Q: What are the target and the starting antibody?

A: The target is a protease inhibitor I9 family protein from a Chloroflexota bacterium, possibly a single domain of it: MEILDELRVRLEKNPSATVNLIVRTQDDPRNHAAHLESRGITIRHTYSLISGIAIQAAASDALALAREPWVISMEEDKVVHTL

The starting Fv, numbered sequentially along each chain, is: VH: DVQLQESGPSLVKPSQTLSLTCSVTGDSLTNGLWSWIRKFPGNRLEYMGFVFLESFTSYNPSLKSRISITRDTSKNQYYLDLNSVTTEDTATYYCANDDMEYWGQGTLVTVSA VL: DIVLTQSPATLSVTPGNSVSLSCRASQSVSDNFHWYQQKSHESPRLLIKYISELASGIPSRFSGSGSGTDFTLSINSVETEDFGMYFCQQISDGLATFGGGTKLEIK

Co-folded model of the target and the binder:
Amino acid sequence: MEILDELRVRLEKNPSATVNLIVRTQDDPRNHAAHLESRGITIRHTYSLISGIAIQAAASDALALAREPWVISMEEDKVVHTL
Amino acid sequence: DVQLQESGPSLVKPSQTLSLTCSVTGDSLTNGLWSWIRKFPGNRLEYMGFVFLESFTSYNPSLKSRISITRDTSKNQYYLDLNSVTTEDTATYYCANDDMEYWGQGTLVTVSA
Amino acid sequence: DIVLTQSPATLSVTPGNSVSLSCRASQSVSDNFHWYQQKSHESPRLLIKYISELASGIPSRFSGSGSGTDFTLSINSVETEDFGMYFCQQISDGLATFGGGTKLEIK
């Protein structure tokens, strides 16, 4: 499982903070929707062009998710400019 | 409500680089993947590729190393560069968000001597 | 390379009648399969996602079905605003592939 050290440290230091993440998955991310929802994780988008899913979660939940065998990587989901 | 608008030249000469801009407006934190698609005369659609997040790209192999898709988050813009164009690159070019739910209006680019 | 072949190329229909549009893949594809409509002078519009799921704002007279290599878009009781081009699409390995389109026109 790949995660930038800087992001992992921020998640560890702020376990209750809400974060927006892109999670790359080993298989179809739709297979994991029920698991994510059962943990109270918000699914923001499921990508069709990549095996990935955009989520909003508490940092502690994201760190727990990082241990799942189907999670390949986690990256921060940056804000697209709004008017 | 994501809105996309293509801009750039309508006429490009063979062997030059076709350069287009997609300007994105609207509220979207979930849209980290941005695509380019083109429609040829005769109504054939071709998916060209995407840029994902900062710099992860995937390109249609038919375009080989001629294509480059980049982004400038400070301007909320995404770019298409297609090198060494021929008349066969004449098409209407669209930008689109991930899942291609929102498309720009399209811009016709003619490649002609 | 995956090729999507749409048939017929042109389909003439009287409004009120129902039609089915076919899309056949050169090899088996997953349910990452979608349908688009494009009317004259407009951008493509997502109609159906993941074989059978209506996109937002699409009337229930549209439906999709199929699996593997054979996929169908059905329009029950065609309306005059439905005339235009219809494209199937599959997505695999970070690449979208479109069919050649079916033109739906008034009989």
């Amino acid at each position: 499982m790949e995660i930038l050290d800087e992001l992992r440290v921020r998640l560890e230091k702020n376990p209750s903070a809400t974060v927006n993440l892109i999670v790359r998955t080993q298989d179809d991310p739709r297979n994991h929707a029920a698991h994510l929802e059962s943990r109270g994780i918000t699914i923001r988008h499921t990508y069709s062009l990549i095996s990935g899913i955009a989520i909003q979660a508490a940092a502690s939940d994201a760190l727990a998710l990082a241990r799942e065998p189907w999670v390949i990587s986690m990256e921060e989901d940056k804000v697209v400019h709004t008017l | 409500d994501v809105q996309l608008q293509e801009s750039g030249p309508s006429l490009v000469k063979p062997s030059q680089t076709l350069s287009l801009t997609c300007s994105v407006t609207g509220d979207s934190l979930t849209n980290g993947l941005w695509s380019w698609i083109r429609k040829f005369p005769g109504n054939r659609l071709e998916y060209m590729g995407f840029v994902f997040l900062e710099s992860f790209t995937s390109y249609n192999p038919s375009l080989k190393s001629r294509i480059s898709i980049t982004r400038d988050t400070s301007k909320n813009q995404y770019y298409l560069d297609l090198n060494s164009v021929t008349t066969e690159d004449t098409a209407t070019y669209y930008c689109a968000n991930d899942d291609m739910e929102y498309w720009g209006q399209g811009t016709l680019v003619t490649v002609s001597a | 390379d995956i090729v999507l072949t749409q048939s017929p190329a042109t389909l003439s229909v009287t409004p009120g009648n129902s039609v089915s549009l076919s899309c056949r893949a050169s090899q088996s594809v997953s349910d990452n399969f979608h349908w688009y409509q494009q009317k004259s002078h407009e951008s493509p519009r997502l109609l159906i996602k993941y074989i059978s799921e209506l996109a937002s704002g699409i009337p229930s007279r549209f439906s999709g079905s199929g699996s593997g290599t054979d996929f169908t878009l059905s329009i029950n009781s065609v309306e005059t605003e439905d005339f235009g081009m219809y494209f199937c699409q599959q997505i695999s390995d970070g690449l979208a592939t479109f069919g050649g389109g079916t033109k739906l026109e008034i009989k």

Q: Where do they meet?

A: The site centres on the target's Tyr47–Ile50 loop, with nearby strand residues Ile22, Arg24 and His45, helix residue Arg30, and the stretch from Glu75 to Thr82. All structures and binding effects here are computed, with no experimental measurements behind them.

Q: What does heavy Leu53→Asn/light Tyr50→Trp do? In these CDR2 loops, the leucine rests on target Ile22 and Glu75, the tyrosine on Arg30 and Ser48.

A: The modelled interface deteriorates sharply. The pose shifts, Asn53 finds no lasting partner, and Trp50 lies against target Asp28, Pro29 and Arg30. Lost hydrophobic packing or the larger ring could be responsible.

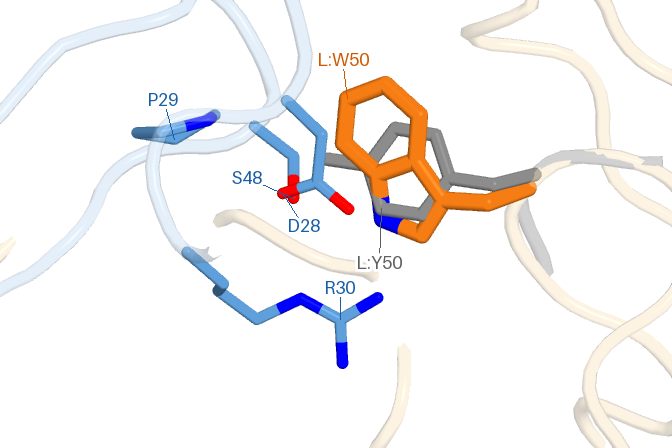
Light Tyr50→Trp near target Asp28, Pro29, Arg30 and Ser48, with the old binder overlaid on the new pose (old side chain gray, new orange, target blue). Each close-up shows one of several predicted models, with close polar atoms joined by dashes; the text goes by what most predictions agree on, which may be fewer bonds.

Q: And heavy Leu33→Tyr/light Tyr50→Asp? That CDR-H1 leucine nestles against target Tyr47, Leu49 and Ile50, while the tyrosine meets Arg30 and Ser48.

A: This comes out far behind in the prediction. No reliable pose emerges, so the new contacts are unknown. Crowding at heavy 33 and loss of the light-chain ring are both plausible causes.

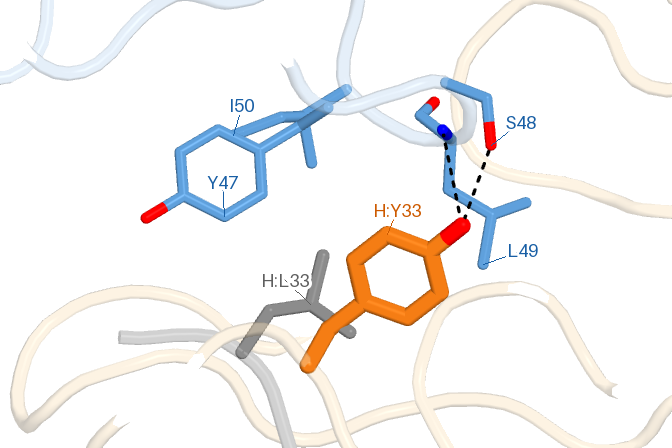
Heavy Leu33→Tyr with target Tyr47, Ser48, Leu49 and Ile50.

Q: What about light Asp31→Leu/light Tyr50→Phe? The CDR-L1 aspartate forms a salt bridge with target Arg30, close to the like-charged Asp28, and the tyrosine again starts on Arg30 and Ser48.

A: The prediction puts it behind. Leu31 only grazes target Asp28, while Phe50 keeps Arg30 but leaves Ser48. Losing the salt bridge may outweigh any relief from repulsion, though the missing hydroxyl could also matter.

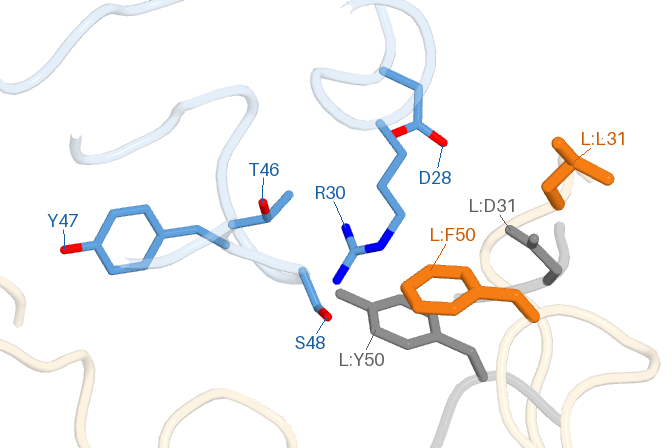
Light Asp31→Leu/light Tyr50→Phe with target Asp28, Arg30, Thr46, Tyr47 and Ser48.

Q: Heavy Gly32 in CDR-H1 just brushes target Tyr47. What happens with Gly32→Gln?

A: The modelled interface improves, and this becomes the parent. Gln32 packs against target Ile22 and hydrogen-bonds to Asp77 and the Lys78 backbone, although heavy Leu29 loses target Val79. A long side chain with an amide tip seems to reach polar partners that glycine cannot.

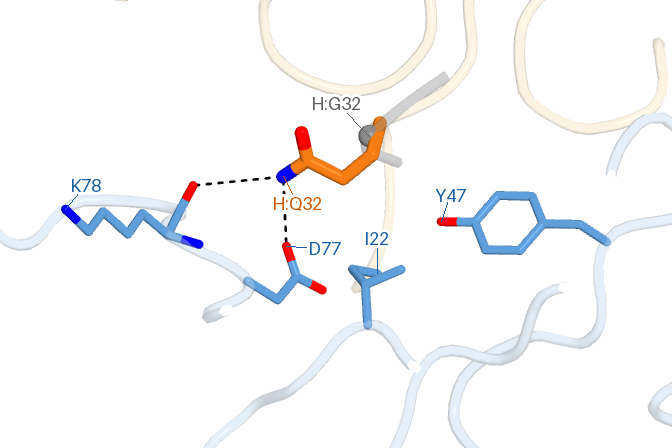
Heavy Gly32→Gln with target Ile22, Tyr47, Asp77 and Lys78.

Q: How does heavy Phe56→Trp/heavy Asp99→Thr fare? In this parent, Phe56 in CDR-H2 skims target Arg24 and Ile50, and Asp99 in CDR-H3 skims His45 and Ser48.

A: It falls well behind in the prediction. Trp56 packs against target Arg24 and Ile50, while Thr99 hardly reaches Ser48. Heavy Gln32 loses its bond to target Asp77, and heavy Phe52 comes off Arg24, so the added packing may come at its neighbours' expense.

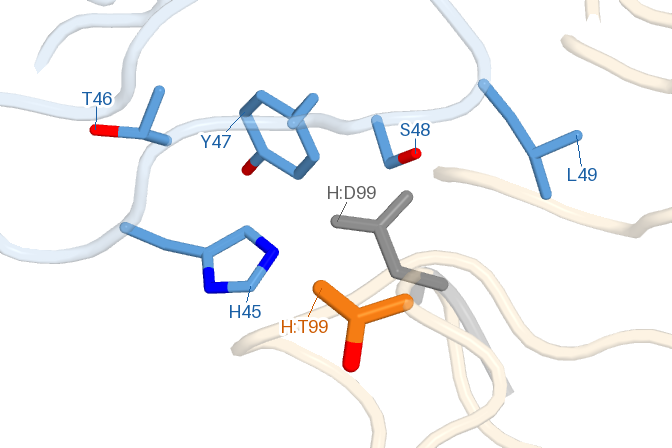
Heavy Asp99→Thr with target His45, Thr46, Tyr47, Ser48 and Leu49.

Q: And heavy Asp99→Ala/light Gly94→Arg? The aspartate lightly touches target His45 and Ser48, and the CDR-L3 glycine grazes Leu49.

A: The modelled interface deteriorates. The pose moves, Ala99 only brushes target Ser48, and Arg94 sits near the like-charged Arg24. Heavy Gln32 again loses target Asp77. Both replacements of Asp99 coincide with that loss, hinting that it steadies the pose, but neither is made alone.

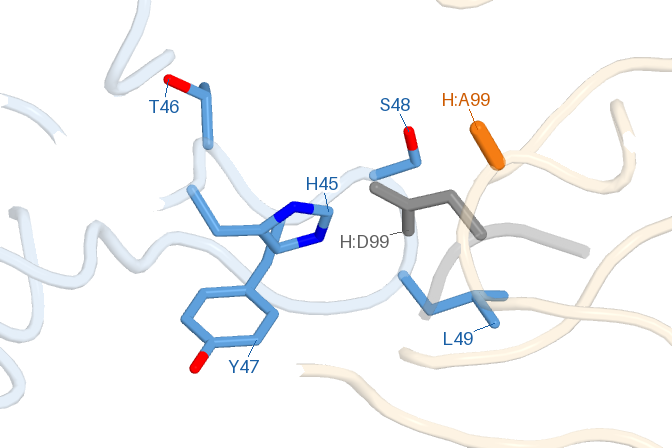
Heavy Asp99→Ala with target His45, Thr46, Tyr47, Ser48 and Leu49.

Q: What of heavy Thr30→Ser/heavy Phe56→Asp? The CDR-H1 threonine makes glancing contact with target Arg44, His45, Tyr47, Ala54 and Asp77, and the phenylalanine with Arg24 and Ile50.

A: This pair comes out ahead in the prediction and is carried forward. Ser30 settles against target Arg44, and Asp56 forms a salt bridge with Arg24. An opposite charge probably suits that arginine better than a loosely placed ring, though the serine may share the credit.

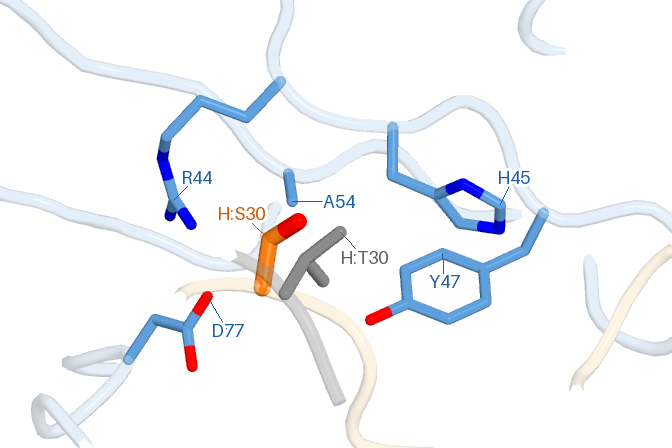
Heavy Thr30→Ser with target Arg44, His45, Tyr47, Ala54 and Asp77.

Q: What does heavy Gly26→Val/light Asp31→Glu change? The CDR-H1 glycine has no steady partner, and the aspartate pairs with target Arg30 beside Asp28.

A: The prediction is about level, so the parent stays. Val26 packs on target Thr82 and makes a backbone hydrogen bond to it, while heavy Leu29 loses its bond to Arg44. Glu31 scarcely touches target Arg30, but light Glu53 takes over the salt bridge. Gains and losses appear to cancel.

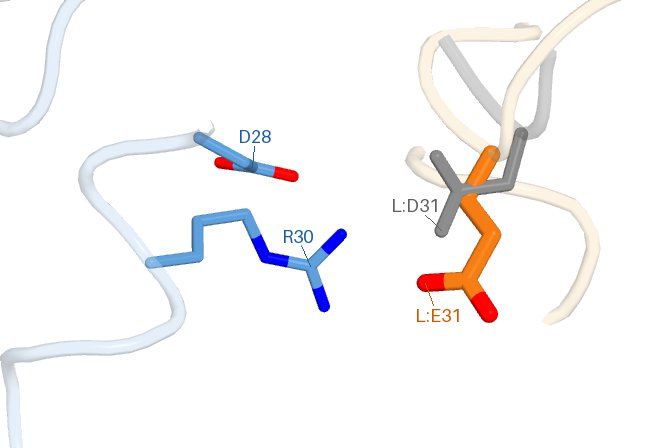
Light Asp31→Glu with target Asp28 and Arg30.

Q: And heavy Glu101→Asp/light Gly94→Arg? The CDR-H3 glutamate makes no lasting target contact, and the glycine just reaches target Leu49.

A: Here the modelled interface improves, giving a new parent. Asp101 also stays off the target, and Arg94 lies near target Arg24, a like charge. The contacts do not explain the gain. They do leave open that the earlier setback with Arg94 came from its companion mutation.

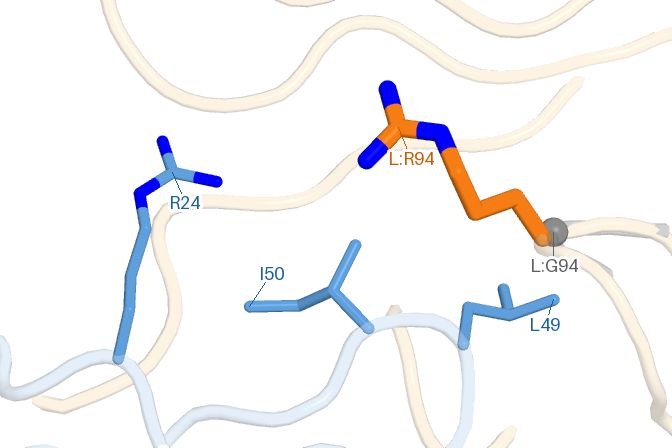
Light Gly94→Arg with target Arg24, Leu49 and Ile50.

Q: What about heavy Gly26→Asp/light Asp31→Glu? The glycine now grazes target Thr82, and the aspartate still pairs with Arg30.

A: The modelled interface holds steady, and neither mutation is kept. Asp26 finds no partner, Glu31 only skims target Arg30, and light Glu53 again supplies the salt bridge. That arginine seems to accept an acid from either position.

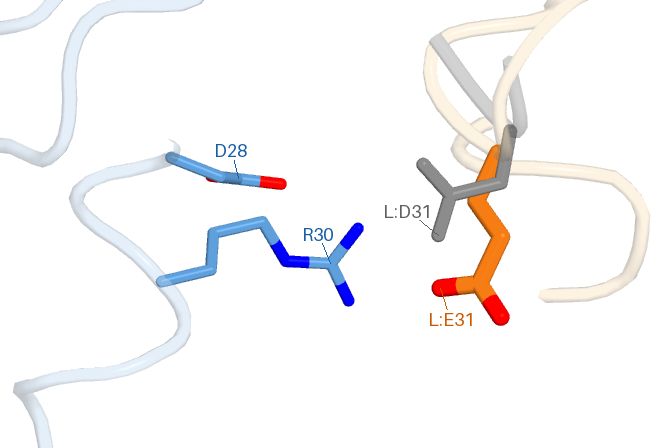
Light Asp31→Glu beside target Asp28 and Arg30.

Q: Light Arg94 sits near the positive charge of target Arg24. What does Arg94→Ile do?

A: It comes out behind in the prediction. Ile94 makes no steady target contact, so removing the apparent repulsion brings no benefit. Arginine is preferred to isoleucine here, for reasons the contacts do not reveal.

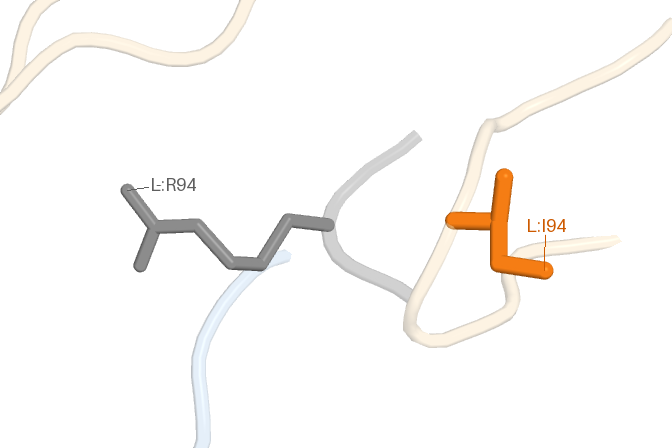
Light Arg94→Ile, with the old binder overlaid on the new pose and no target residue near enough to draw.

Q: How about heavy Leu33→Ala/heavy Asp56→Gln? The leucine packs against target Tyr47, Leu49 and Ile50, and the aspartate pairs with Arg24.

A: There is a large deterioration in the modelled interface. Ala33 retains only target Leu49, and Gln56 merely brushes Arg24 and Glu75. Heavy Gln32, Tyr47 and Phe52 also lose contacts. Hollowing out the hydrophobic centre and removing the salt bridge could each contribute.

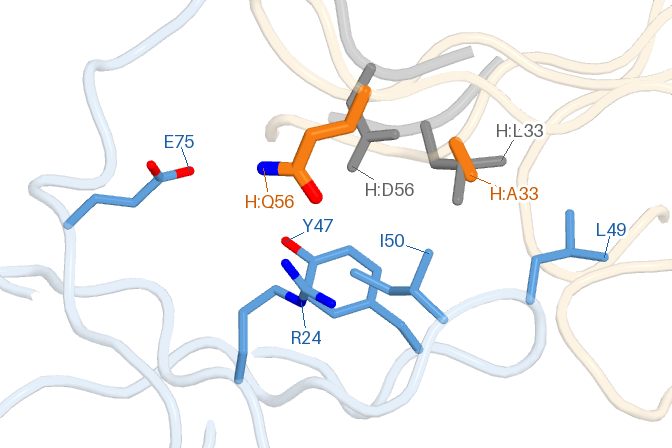
Heavy Leu33→Ala/heavy Asp56→Gln with target Arg24, Tyr47, Leu49, Ile50 and Glu75.

Q: Heavy Glu54 in CDR-H2 has no stable target contact. What follows from Glu54→Gln?

A: The prediction is essentially unchanged, and the parent stands. Gln54 has no steady partner either, so the charge at this position seems to matter little.

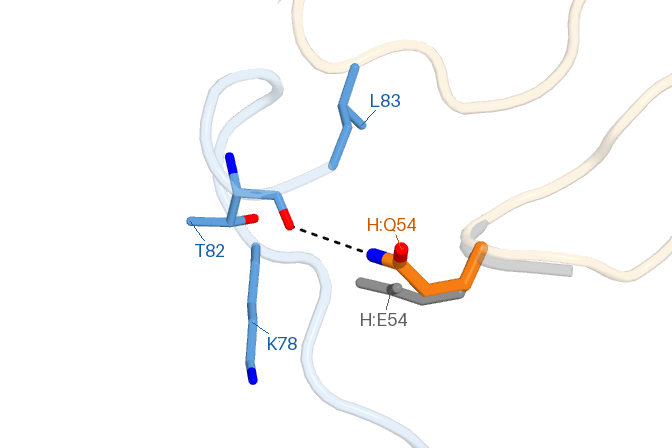
Heavy Glu54→Gln with target Lys78, Thr82 and Leu83.

Q: And heavy Phe50→Ile, where the CDR-H2 ring lies on target Leu49 and Ile50?

A: This single mutation lands far behind in the prediction. The isoleucine touches the same target residues, and the hydrogen bond to target His45 passes from heavy Asp98 to Asp99. Hydrophobicity alone appears insufficient: the broad, flat ring probably fills the space better and may help position CDR-H3.

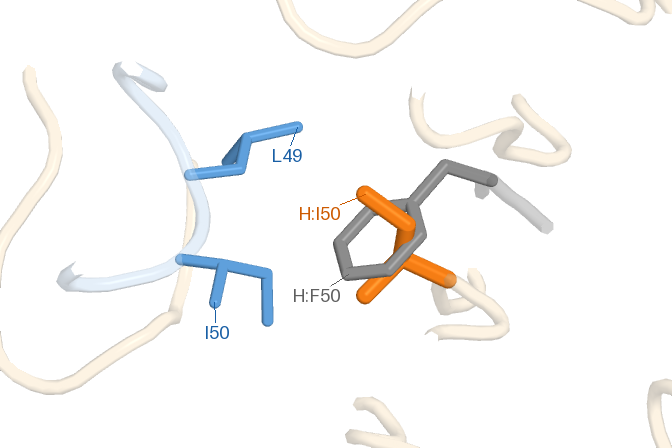
Heavy Phe50→Ile with target Leu49 and Ile50.

Q: What does heavy Asp98→Leu/light Arg94→Thr do? The CDR-H3 aspartate hydrogen-bonds to target His45, Ser48 and the backbone of Ser48 and Leu49, and packs against Tyr47. The arginine is near target Arg24.

A: The modelled interface deteriorates markedly. Leu98 packs against target His45 and Tyr47 without those hydrogen bonds, and Thr94 grazes Leu49 and Ile50. Heavy Asp99 picks up target His45, apparently too little to compensate. Losing the polar network is a likely cause, but replacing Arg94 also hurts on its own when the substitute is isoleucine.

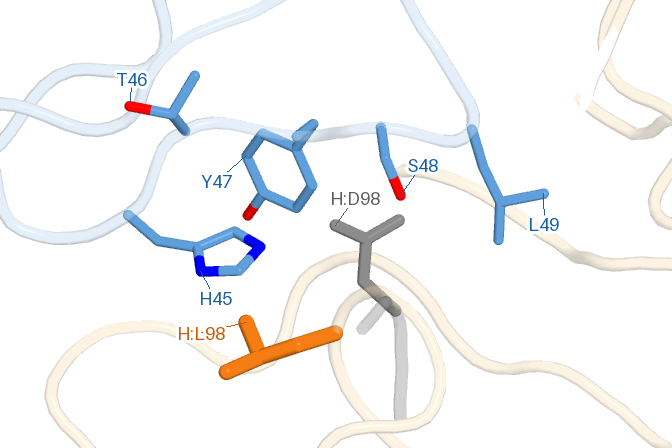
Heavy Asp98→Leu with target His45, Thr46, Tyr47, Ser48 and Leu49.

Q: Which design is best overall?

A: The one carrying heavy Thr30→Ser/Gly32→Gln/Phe56→Asp/Glu101→Asp and light Gly94→Arg. It comes out far ahead of the start in the prediction, with a confidently modelled interface: VH: DVQLQESGPSLVKPSQTLSLTCSVTGDSLSNQLWSWIRKFPGNRLEYMGFVFLESDTSYNPSLKSRISITRDTSKNQYYLDLNSVTTEDTATYYCANDDMDYWGQGTLVTVSA VL: DIVLTQSPATLSVTPGNSVSLSCRASQSVSDNFHWYQQKSHESPRLLIKYISELASGIPSRFSGSGSGTDFTLSINSVETEDFGMYFCQQISDRLATFGGGTKLEIK

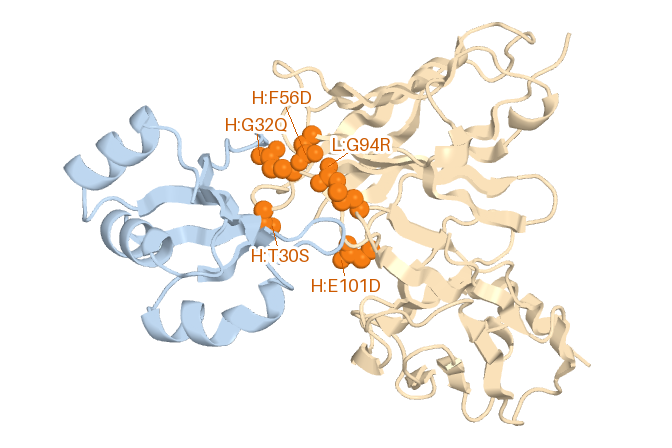
The final complex, target pale blue and binder pale orange, with side chains that differ from the start as orange spheres.

Q: What does this target want from a binder?

A: The predictions favor a close hydrophobic fit around target Leu49 and Ile50, supplied by heavy Leu33, Tyr47, Phe50 and Phe52 and light Ile91, with heavy Leu53 covering target Ile22. Around that core they favor well-placed polar groups: heavy Gln32 for target Asp77 and the Lys78 backbone, heavy Asp98 for His45 and the Ser48 loop, heavy Asp56 for Arg24, and a light-chain acid beside light Tyr50 for Arg30. Light 94 does better as arginine than isoleucine, while heavy 26 and 54 seem tolerant.

The clearest thing to avoid is trading the heavy Phe50 ring for isoleucine. On the weaker evidence of paired mutations, the predictions also disfavor resizing heavy Leu33, replacing heavy Leu53 or light Tyr50, and removing the acids at heavy 56, 98 and 99.